# Reshaping a helical minibinder against a Gag-pol polyprotein

The starting design is an 89-residue minibinder with four helices, lying against a largely helical surface of its target, a sequence from the Gag-pol polyprotein of Lithospermum erythrorhizon. All structures here, and all verdicts on whether a change helps, harms or preserves binding, are computed rather than measured.

Target sequence: MGGDKPKMVLLNANNYAIWKTKMMDRLYVKQLAKPIEKKGVKPTEFTQDWNELDRRCLVYIRDYIDFGIIHHLENEETAYGCWTKLEGLYERKIAAHKVGLVRQLSKLRYLDDQPITEHLN

Starting binder: SIYETVESLFDIMEEFAEKLGNERLSKLVKNLRSQFRQGESLDADQLEEALDYLIKASYSSEELARLYQRFYEVMERFSEEMEEEAEAQ

Predicted starting complex, target first:
Amino acid sequence: MGGDKPKMVLLNANNYAIWKTKMMDRLYVKQLAKPIEKKGVKPTEFTQDWNELDRRCLVYIRDYIDFGIIHHLENEETAYGCWTKLEGLYERKIAAHKVGLVRQLSKLRYLDDQPITEHLN
Amino acid sequence: SIYETVESLFDIMEEFAEKLGNERLSKLVKNLRSQFRQGESLDADQLEEALDYLIKASYSSEELARLYQRFYEVMERFSEEMEEEAEAQ
Repeated sequence: MGGDKPKMVLLNANNYAIWKTKMMDRLYVKQLAKPIEKKGVKPTEFTQDWNELDRRCLVYIRDYIDFGIIHHLENEETAYGCWTKLEGLYERKIAAHKVGLVRQLSKLRYLDDQPITEHLN
Repeated sequence: SIYETVESLFDIMEEFAEKLGNERLSKLVKNLRSQFRQGESLDADQLEEALDYLIKASYSSEELARLYQRFYEVMERFSEEMEEEAEAQ
């Protein structure tokens, strides 16, 4: 495992922001970041094997995804495809939690006969 | 309690404002907490704006990402407590 200190975290339900930041740093250090930075589009000046680089990036990313999540990614054949799929899943989750929190805080008045609402006055 | 959990959410939001030096976020948190403590309806637009600041900040550093993870855990606890309270009725 590269990077004895600090150790890379596995992506799970609660750590996407941390995982994304650390994964981008590691991809940069490993010189695997180009498929993500270029949004899956091979640069004209790139003379090495793009498909090999993309596959190495994809495999690296997948190694740090928890087993419970990996099945969502089984059909993603490019690193950027995998990356954007993860972004979509977790950004929708974050947005849903935002909406949920707004609704739940509004419900505190709905529970007026609860001791909490009386204490809030 | 649910009250304590909500105060914890505001405490973490305030910590974000302090770490970012974000005066707008600090003001939003102050207004929302005051509304909460007075039993008023929280301003949904101000709450959404505050949450957007937190989410955006969580991608800017590991420190802020960890702070957001704490916020998320408290949000989940709040949801659980709200669900438990509804079932008790």

Binder helices 3 and 4 supply most of the interface. Their L47, L51, F71, M75 and F78 cover a hydrophobic patch formed by target L101, V102 and L105, while binder E48 and D52 form salt bridges with target K98. To one side, binder Y59, A65, R66 and Q69 meet the target helix that begins at Y16, and binder E62 pairs with target K22. To the other, binder I2 and M82 reach target L108.

Each trial makes one or more replacements in the incumbent, the best design so far, and is judged against it.

## Trial 1: Y3->R + Y59->F + M75->A

Y3->R + Y59->F + M75->A ranks higher than the starting design. Where Y3 only grazes target I116, arginine lies against target Y110 and forms a salt bridge with D113. Without its hydroxyl, binder residue 59 keeps target Y16 and A17 but trades K20 for the hydrophobic I94. Binder A75 gives up target H97 and retains L101.

Charge pairing, a better nonpolar match or less crowding could each help, but their effects cannot be separated. All three replacements carry forward.

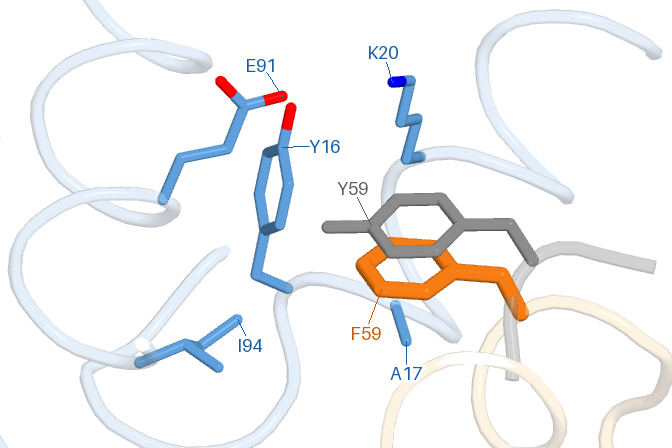
Y59->F beside target Y16, A17, K20, E91 and I94, with the old side chain in gray, the new one in orange and target residues in blue. In every panel, a dashed line is a polar contact in that particular model; a bond that most other predictions lack is treated as absent in the text.

## Trial 2: F78->I

With F78->I, predicted affinity decreases sharply. The phenylalanine ring spans target L101, Q104, L105 and L108, whereas isoleucine reaches only L105. Binder V6 and R66 also lose their packing against the target. Both side chains are hydrophobic, so this lone replacement suggests that the ring's reach and flat shape matter. The incumbent keeps F78.

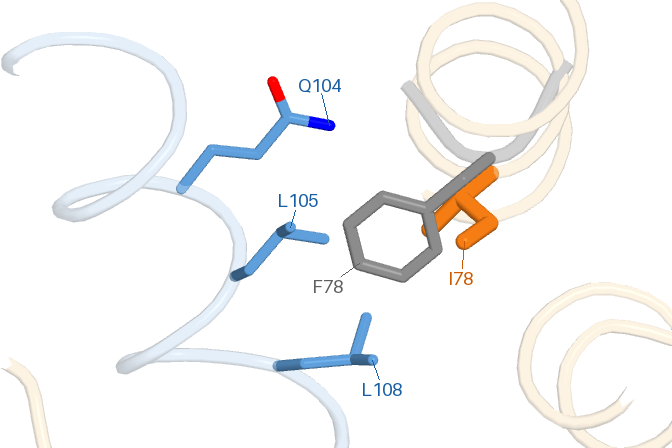
F78->I with target Q104, L105 and L108, the old binder superimposed on the new pose.

## Trial 3: V6->A + Y72->R

V6->A + Y72->R underperforms in silico and is discarded. Binder Y72 rests on target N14 and H97, but arginine merely brushes N14. Binder residue 6 moves from target L105 to L108, and binder L42 and F71 leave the hydrophobic patch. New contacts from binder R3 and F36 around target R109 and Y110 apparently do not compensate for the thinner central packing.

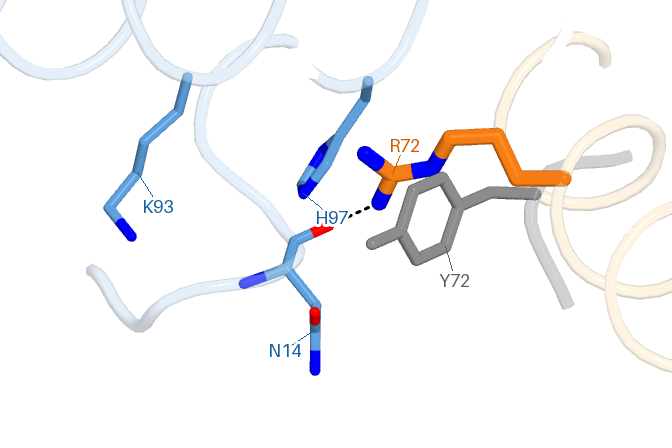
Y72->R near target N14, K93 and H97.

## Trial 4: L9->G + A65->L + E85->D

L9->G + A65->L + E85->D ranks far worse, leaving the incumbent in place. Glycine removes the contact with target L105 and may destabilize binder helix 1. The bulkier binder L65 keeps target I18 but loses A17, and D85 lacks the glutamate's faint contact with target P115. The whole pose shifts, perhaps because of crowding at position 65, though no single replacement can be blamed.

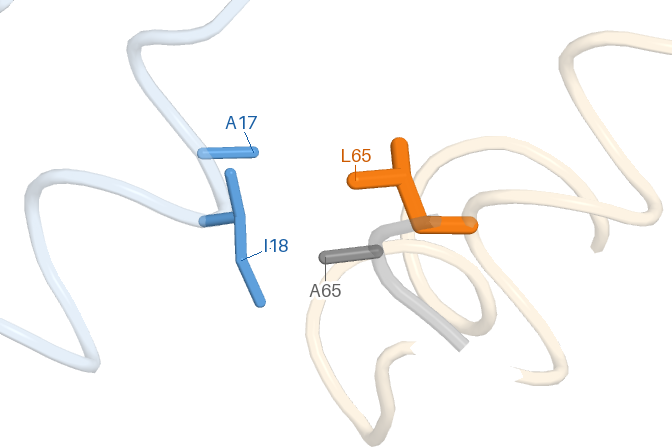
A65->L beside target A17 and I18.

## Trial 5: I2->V + E76->I + F78->Y

I2->V + E76->I + F78->Y is expected to reduce affinity greatly. The shorter binder V2 loses target L108 and P115, and I76 cannot make the glutamate's hydrogen bond to target H97. Binder Y78 holds target Q104, L105 and L108 but loses L101, as does binder F71. A hydroxyl may be unwelcome among these leucines, although the other losses could matter as much. None is kept.

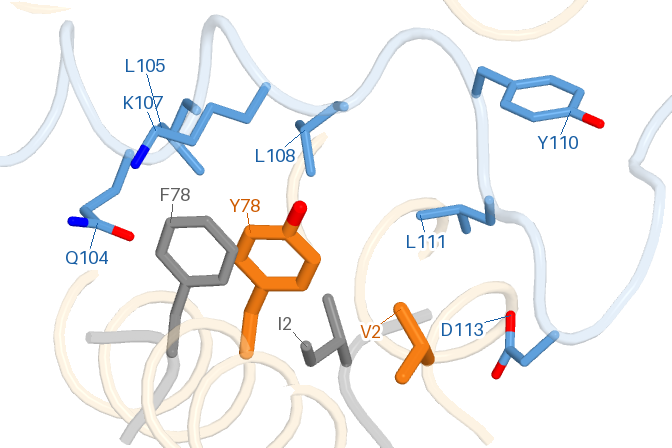
F78->Y and I2->V with target Q104, L105, K107, L108, Y110, L111 and D113.

## Trial 6: A75->I

A75->I ranks much lower, so alanine stays. Isoleucine adds a contact with target H97 while retaining L101, but elsewhere binder F71 parts from target L101, binder I55 from target K98, and binder S79 loses its hydrogen bond to target Q104. The branched side chain probably wedges the surfaces apart, gaining locally at its neighbors' expense.

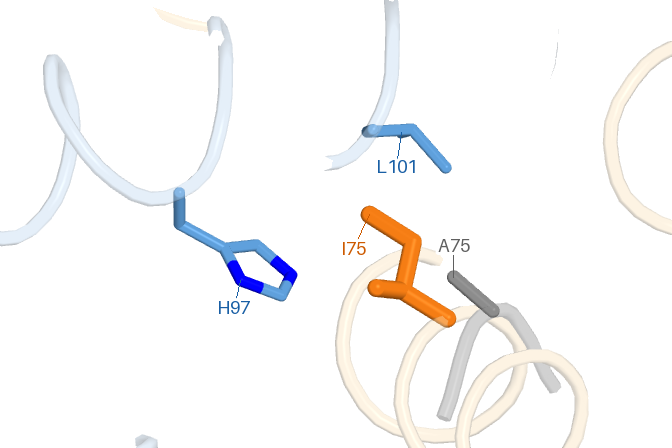
A75->I next to target H97 and L101.

## Trial 7: M82->Q

M82->Q leaves predicted affinity about the same. Methionine sits against target L108 and T117, whereas the polar glutamine only skims Q104 and L108. Binder I2 meanwhile picks up target L111. Either that offsets the loss or position 82 contributes little, and the incumbent retains M82.

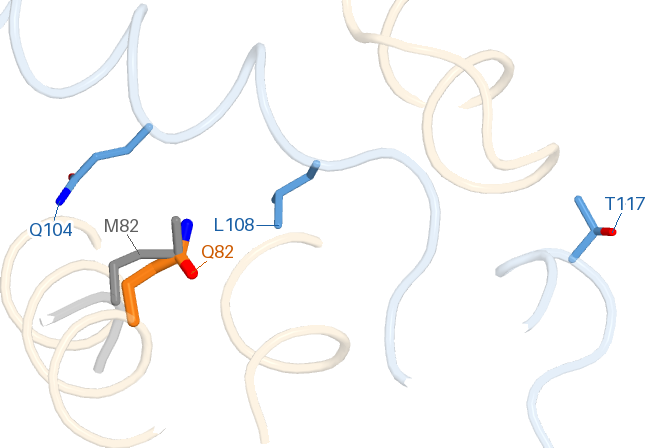
M82->Q near target Q104, L108 and T117.

## Trial 8: R3->Q + E62->H + F78->L

Predicted affinity decreases with R3->Q + E62->H + F78->L, and the set is dropped. The salt bridges to target D113 and K22 disappear, although binder H62 still touches that lysine. Leucine at binder position 78 reaches only target L105, just as isoleucine does. This fits a need for the ring, but the lost charge pairs may share the blame.

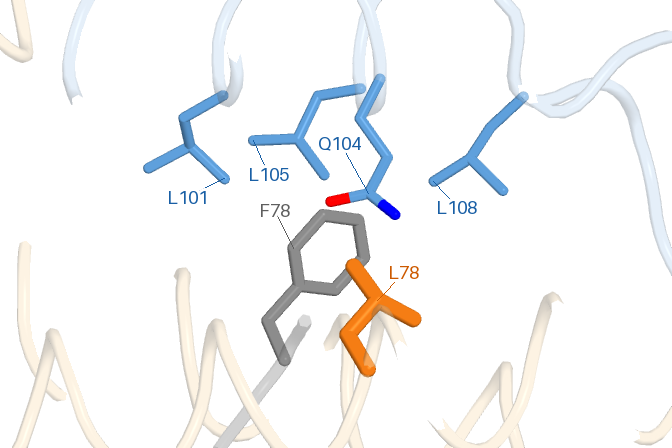
F78->L among target L101, Q104, L105 and L108.

## Trial 9: R66->E

R66->E ranks about level with the incumbent and is not adopted. Both side chains lean on target I18, presumably through their nonpolar stems. Since reversing the charge makes so little difference, charge alone seems unimportant here.

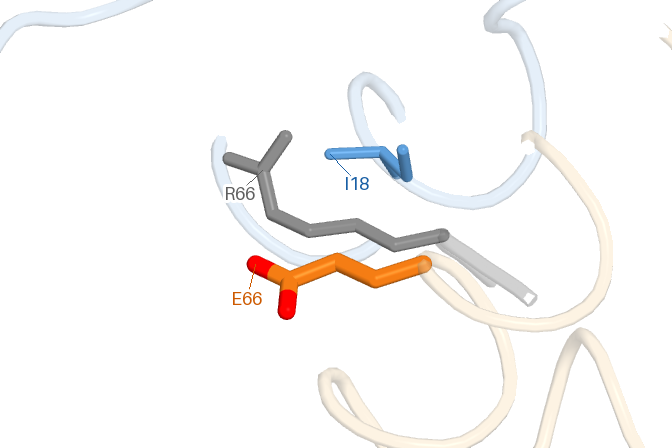
R66->E beside target I18.

## Trial 10: A44->P + Y72->V

A44->P + Y72->V performs much like the incumbent in silico, and neither replacement carries forward. Proline, like alanine, makes only glancing contact with target V102 and S106. Valine gives up the tyrosine's packing on target N14 and H97 at no evident net cost. Losing that ring is therefore unlikely to explain trial 3 by itself.

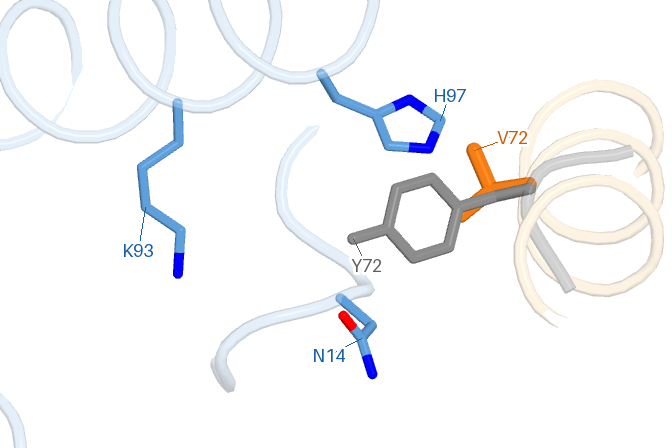
Y72->V with target N14, K93 and H97.

## Trial 11: S41->D + A75->S

S41->D + A75->S is expected to preserve affinity, and the incumbent stands. Aspartate turns a hydrogen bond with target R109 into a salt bridge. Binder S75 keeps target L101 and hydrogen-bonds to H97, while binder L9 loses target L105. The new polar interactions may only repay the cost of displacing water. Serine's apparent fit supports a preference for small residues at position 75.

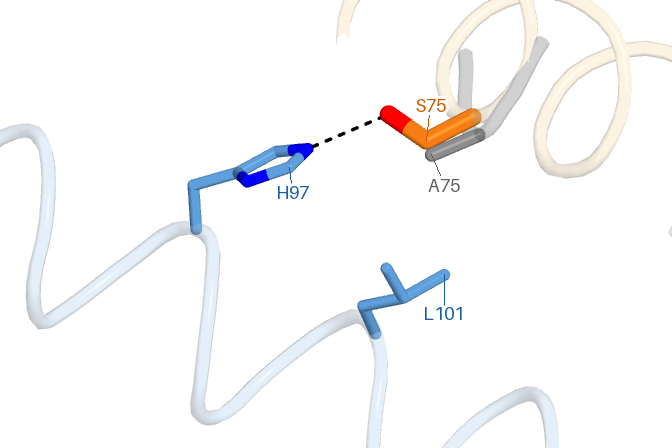
A75->S next to target H97 and L101.

## Trial 12: S41->D + R66->D + F78->Y

S41->D + R66->D + F78->Y underperforms severely in silico and is rejected. The original residues contact target R109, I18 and the leucine patch, respectively, but the variant cannot be placed reliably, so its contacts offer no explanation. Tyrosine at position 78 again accompanies a large decline, although aspartate, a poor helix former, could also unsettle binder helix 4.

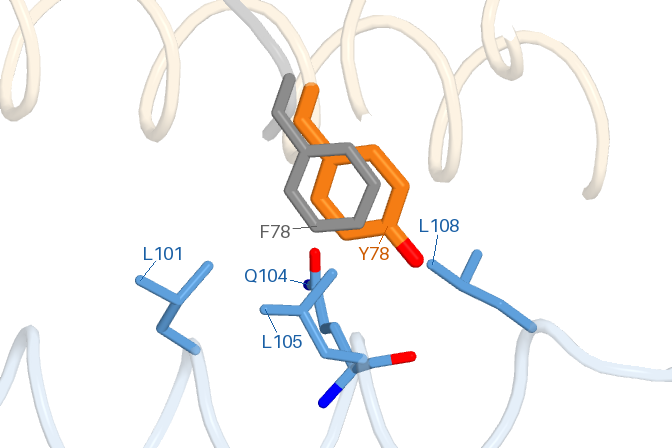
F78->Y with target L101, Q104, L105 and L108.

## Trial 13: E62->W + F71->M

With E62->W + F71->M, the design ranks far lower. Tryptophan spreads over target I18, T21 and K22 but forfeits the salt bridge, and binder R66 loses target I18. Binder M71 scarcely reaches target L101, where phenylalanine sits steadily. Excess bulk at the edge or weaker central packing could be responsible, and neither replacement is kept.

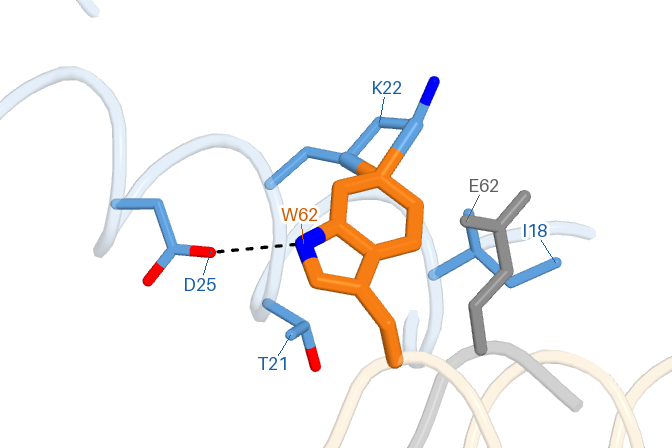
E62->W near target I18, T21, K22 and D25.

## Trial 14: S58->A

S58->A outperforms the incumbent in silico and carries forward. Serine and alanine both just graze target A17, so the contacts do not explain the gain. Alanine favors helices more than serine does and may steady binder helix 3 beside F59.

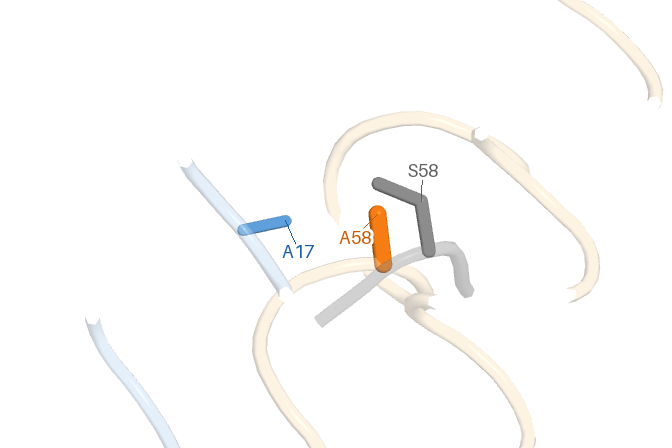
S58->A beside target A17.

## Trial 15: I2->M + L42->F

Predicted affinity holds roughly steady with I2->M + L42->F, so the incumbent is unchanged. Methionine firms up a marginal contact with target L108. Phenylalanine takes over the leucine's contact with target L105, while binder L9 loses its own. The replacements seem to redistribute packing without improving it.

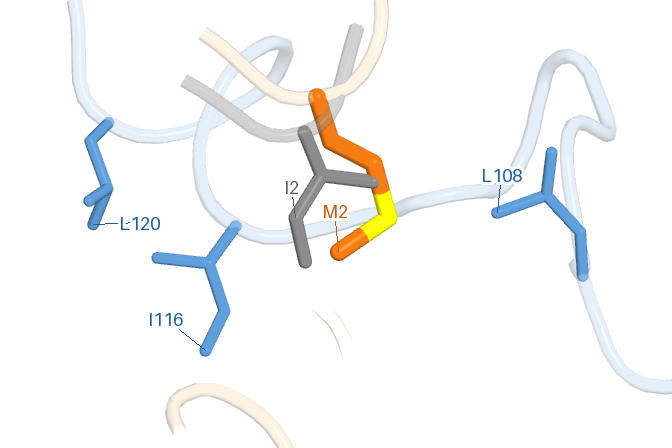
I2->M with target L108, I116 and L120.

## Trial 16: E62->L + R66->Q

E62->L + R66->Q is expected to enhance affinity, and both replacements are adopted. Leucine surrenders the salt bridge to target K22 but still lies along that lysine and adds T21. Glutamine maintains the contact with target I18 while removing a positive charge near K22. The two may cooperate, since R66 would otherwise face the lysine without E62 to balance it. Neither replacement is tested alone.

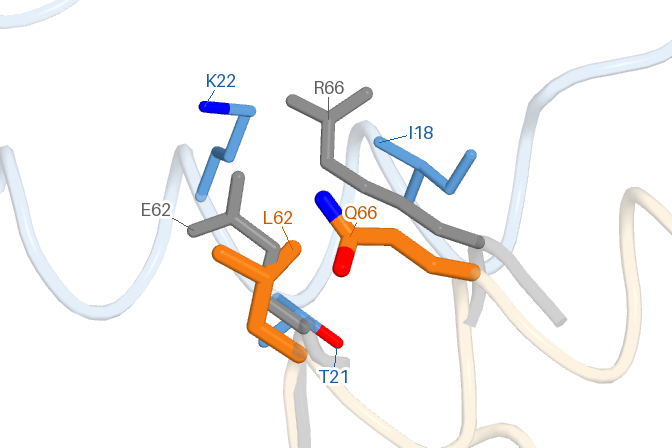
E62->L + R66->Q beside target I18, T21 and K22.

## The resulting design

The best design combines Y3->R + S58->A + Y59->F + E62->L + R66->Q + M75->A. It ranks far better than the start, and its interface is predicted with confidence.

Final binder: SIRETVESLFDIMEEFAEKLGNERLSKLVKNLRSQFRQGESLDADQLEEALDYLIKAAFSSLELAQLYQRFYEVAERFSEEMEEEAEAQ

In this model, binder R3 lies against target I116 and hydrogen-bonds to H119, so its earlier salt bridge to target D113 is not a fixed feature. Binder F36 also covers target L108 and I116.

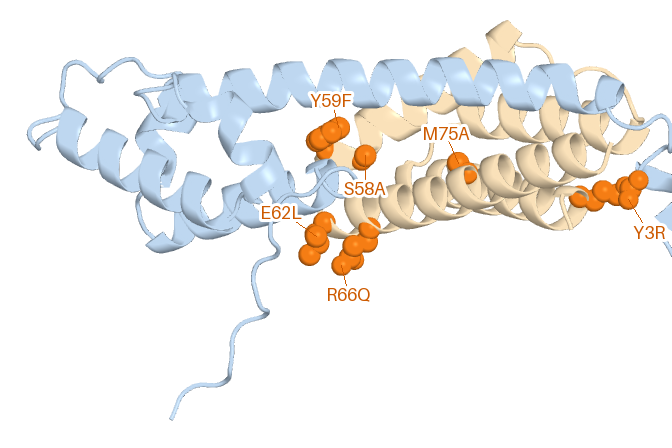
The final complex, with the target in pale blue, the binder in pale orange and side chains that differ from the start as orange spheres.

## What this target wants from a binder

The predictions favor closely fitted hydrophobic cover over target L101, L105 and L108. Phenylalanine at binder position 78 is the clearest preference, with a small residue such as alanine at 75. Binder V6, L9, L42, L47, L51 and F71 complete the nonpolar surface. Acidic binder E48 and D52 pair with target K98, and binder E76 and S79 hydrogen-bond to target H97 and Q104, though no trial isolates their value.

Along target Y16 to K22, the favored binder has F59, a small A65, and uncharged L62 and Q66 together, with alanine nearby at 58. Binder positions 72 and 82 appear more forgiving.

The predictions argue most directly against isoleucine at 75 or 78. Combined replacements also counsel caution over leucine or tyrosine at 78, added bulk at 65, tryptophan at 62, and trimming the binder's hydrophobic side chains at 6, 9 and 71. Added contacts tend not to pay in these models when packing on the target's central leucines suffers.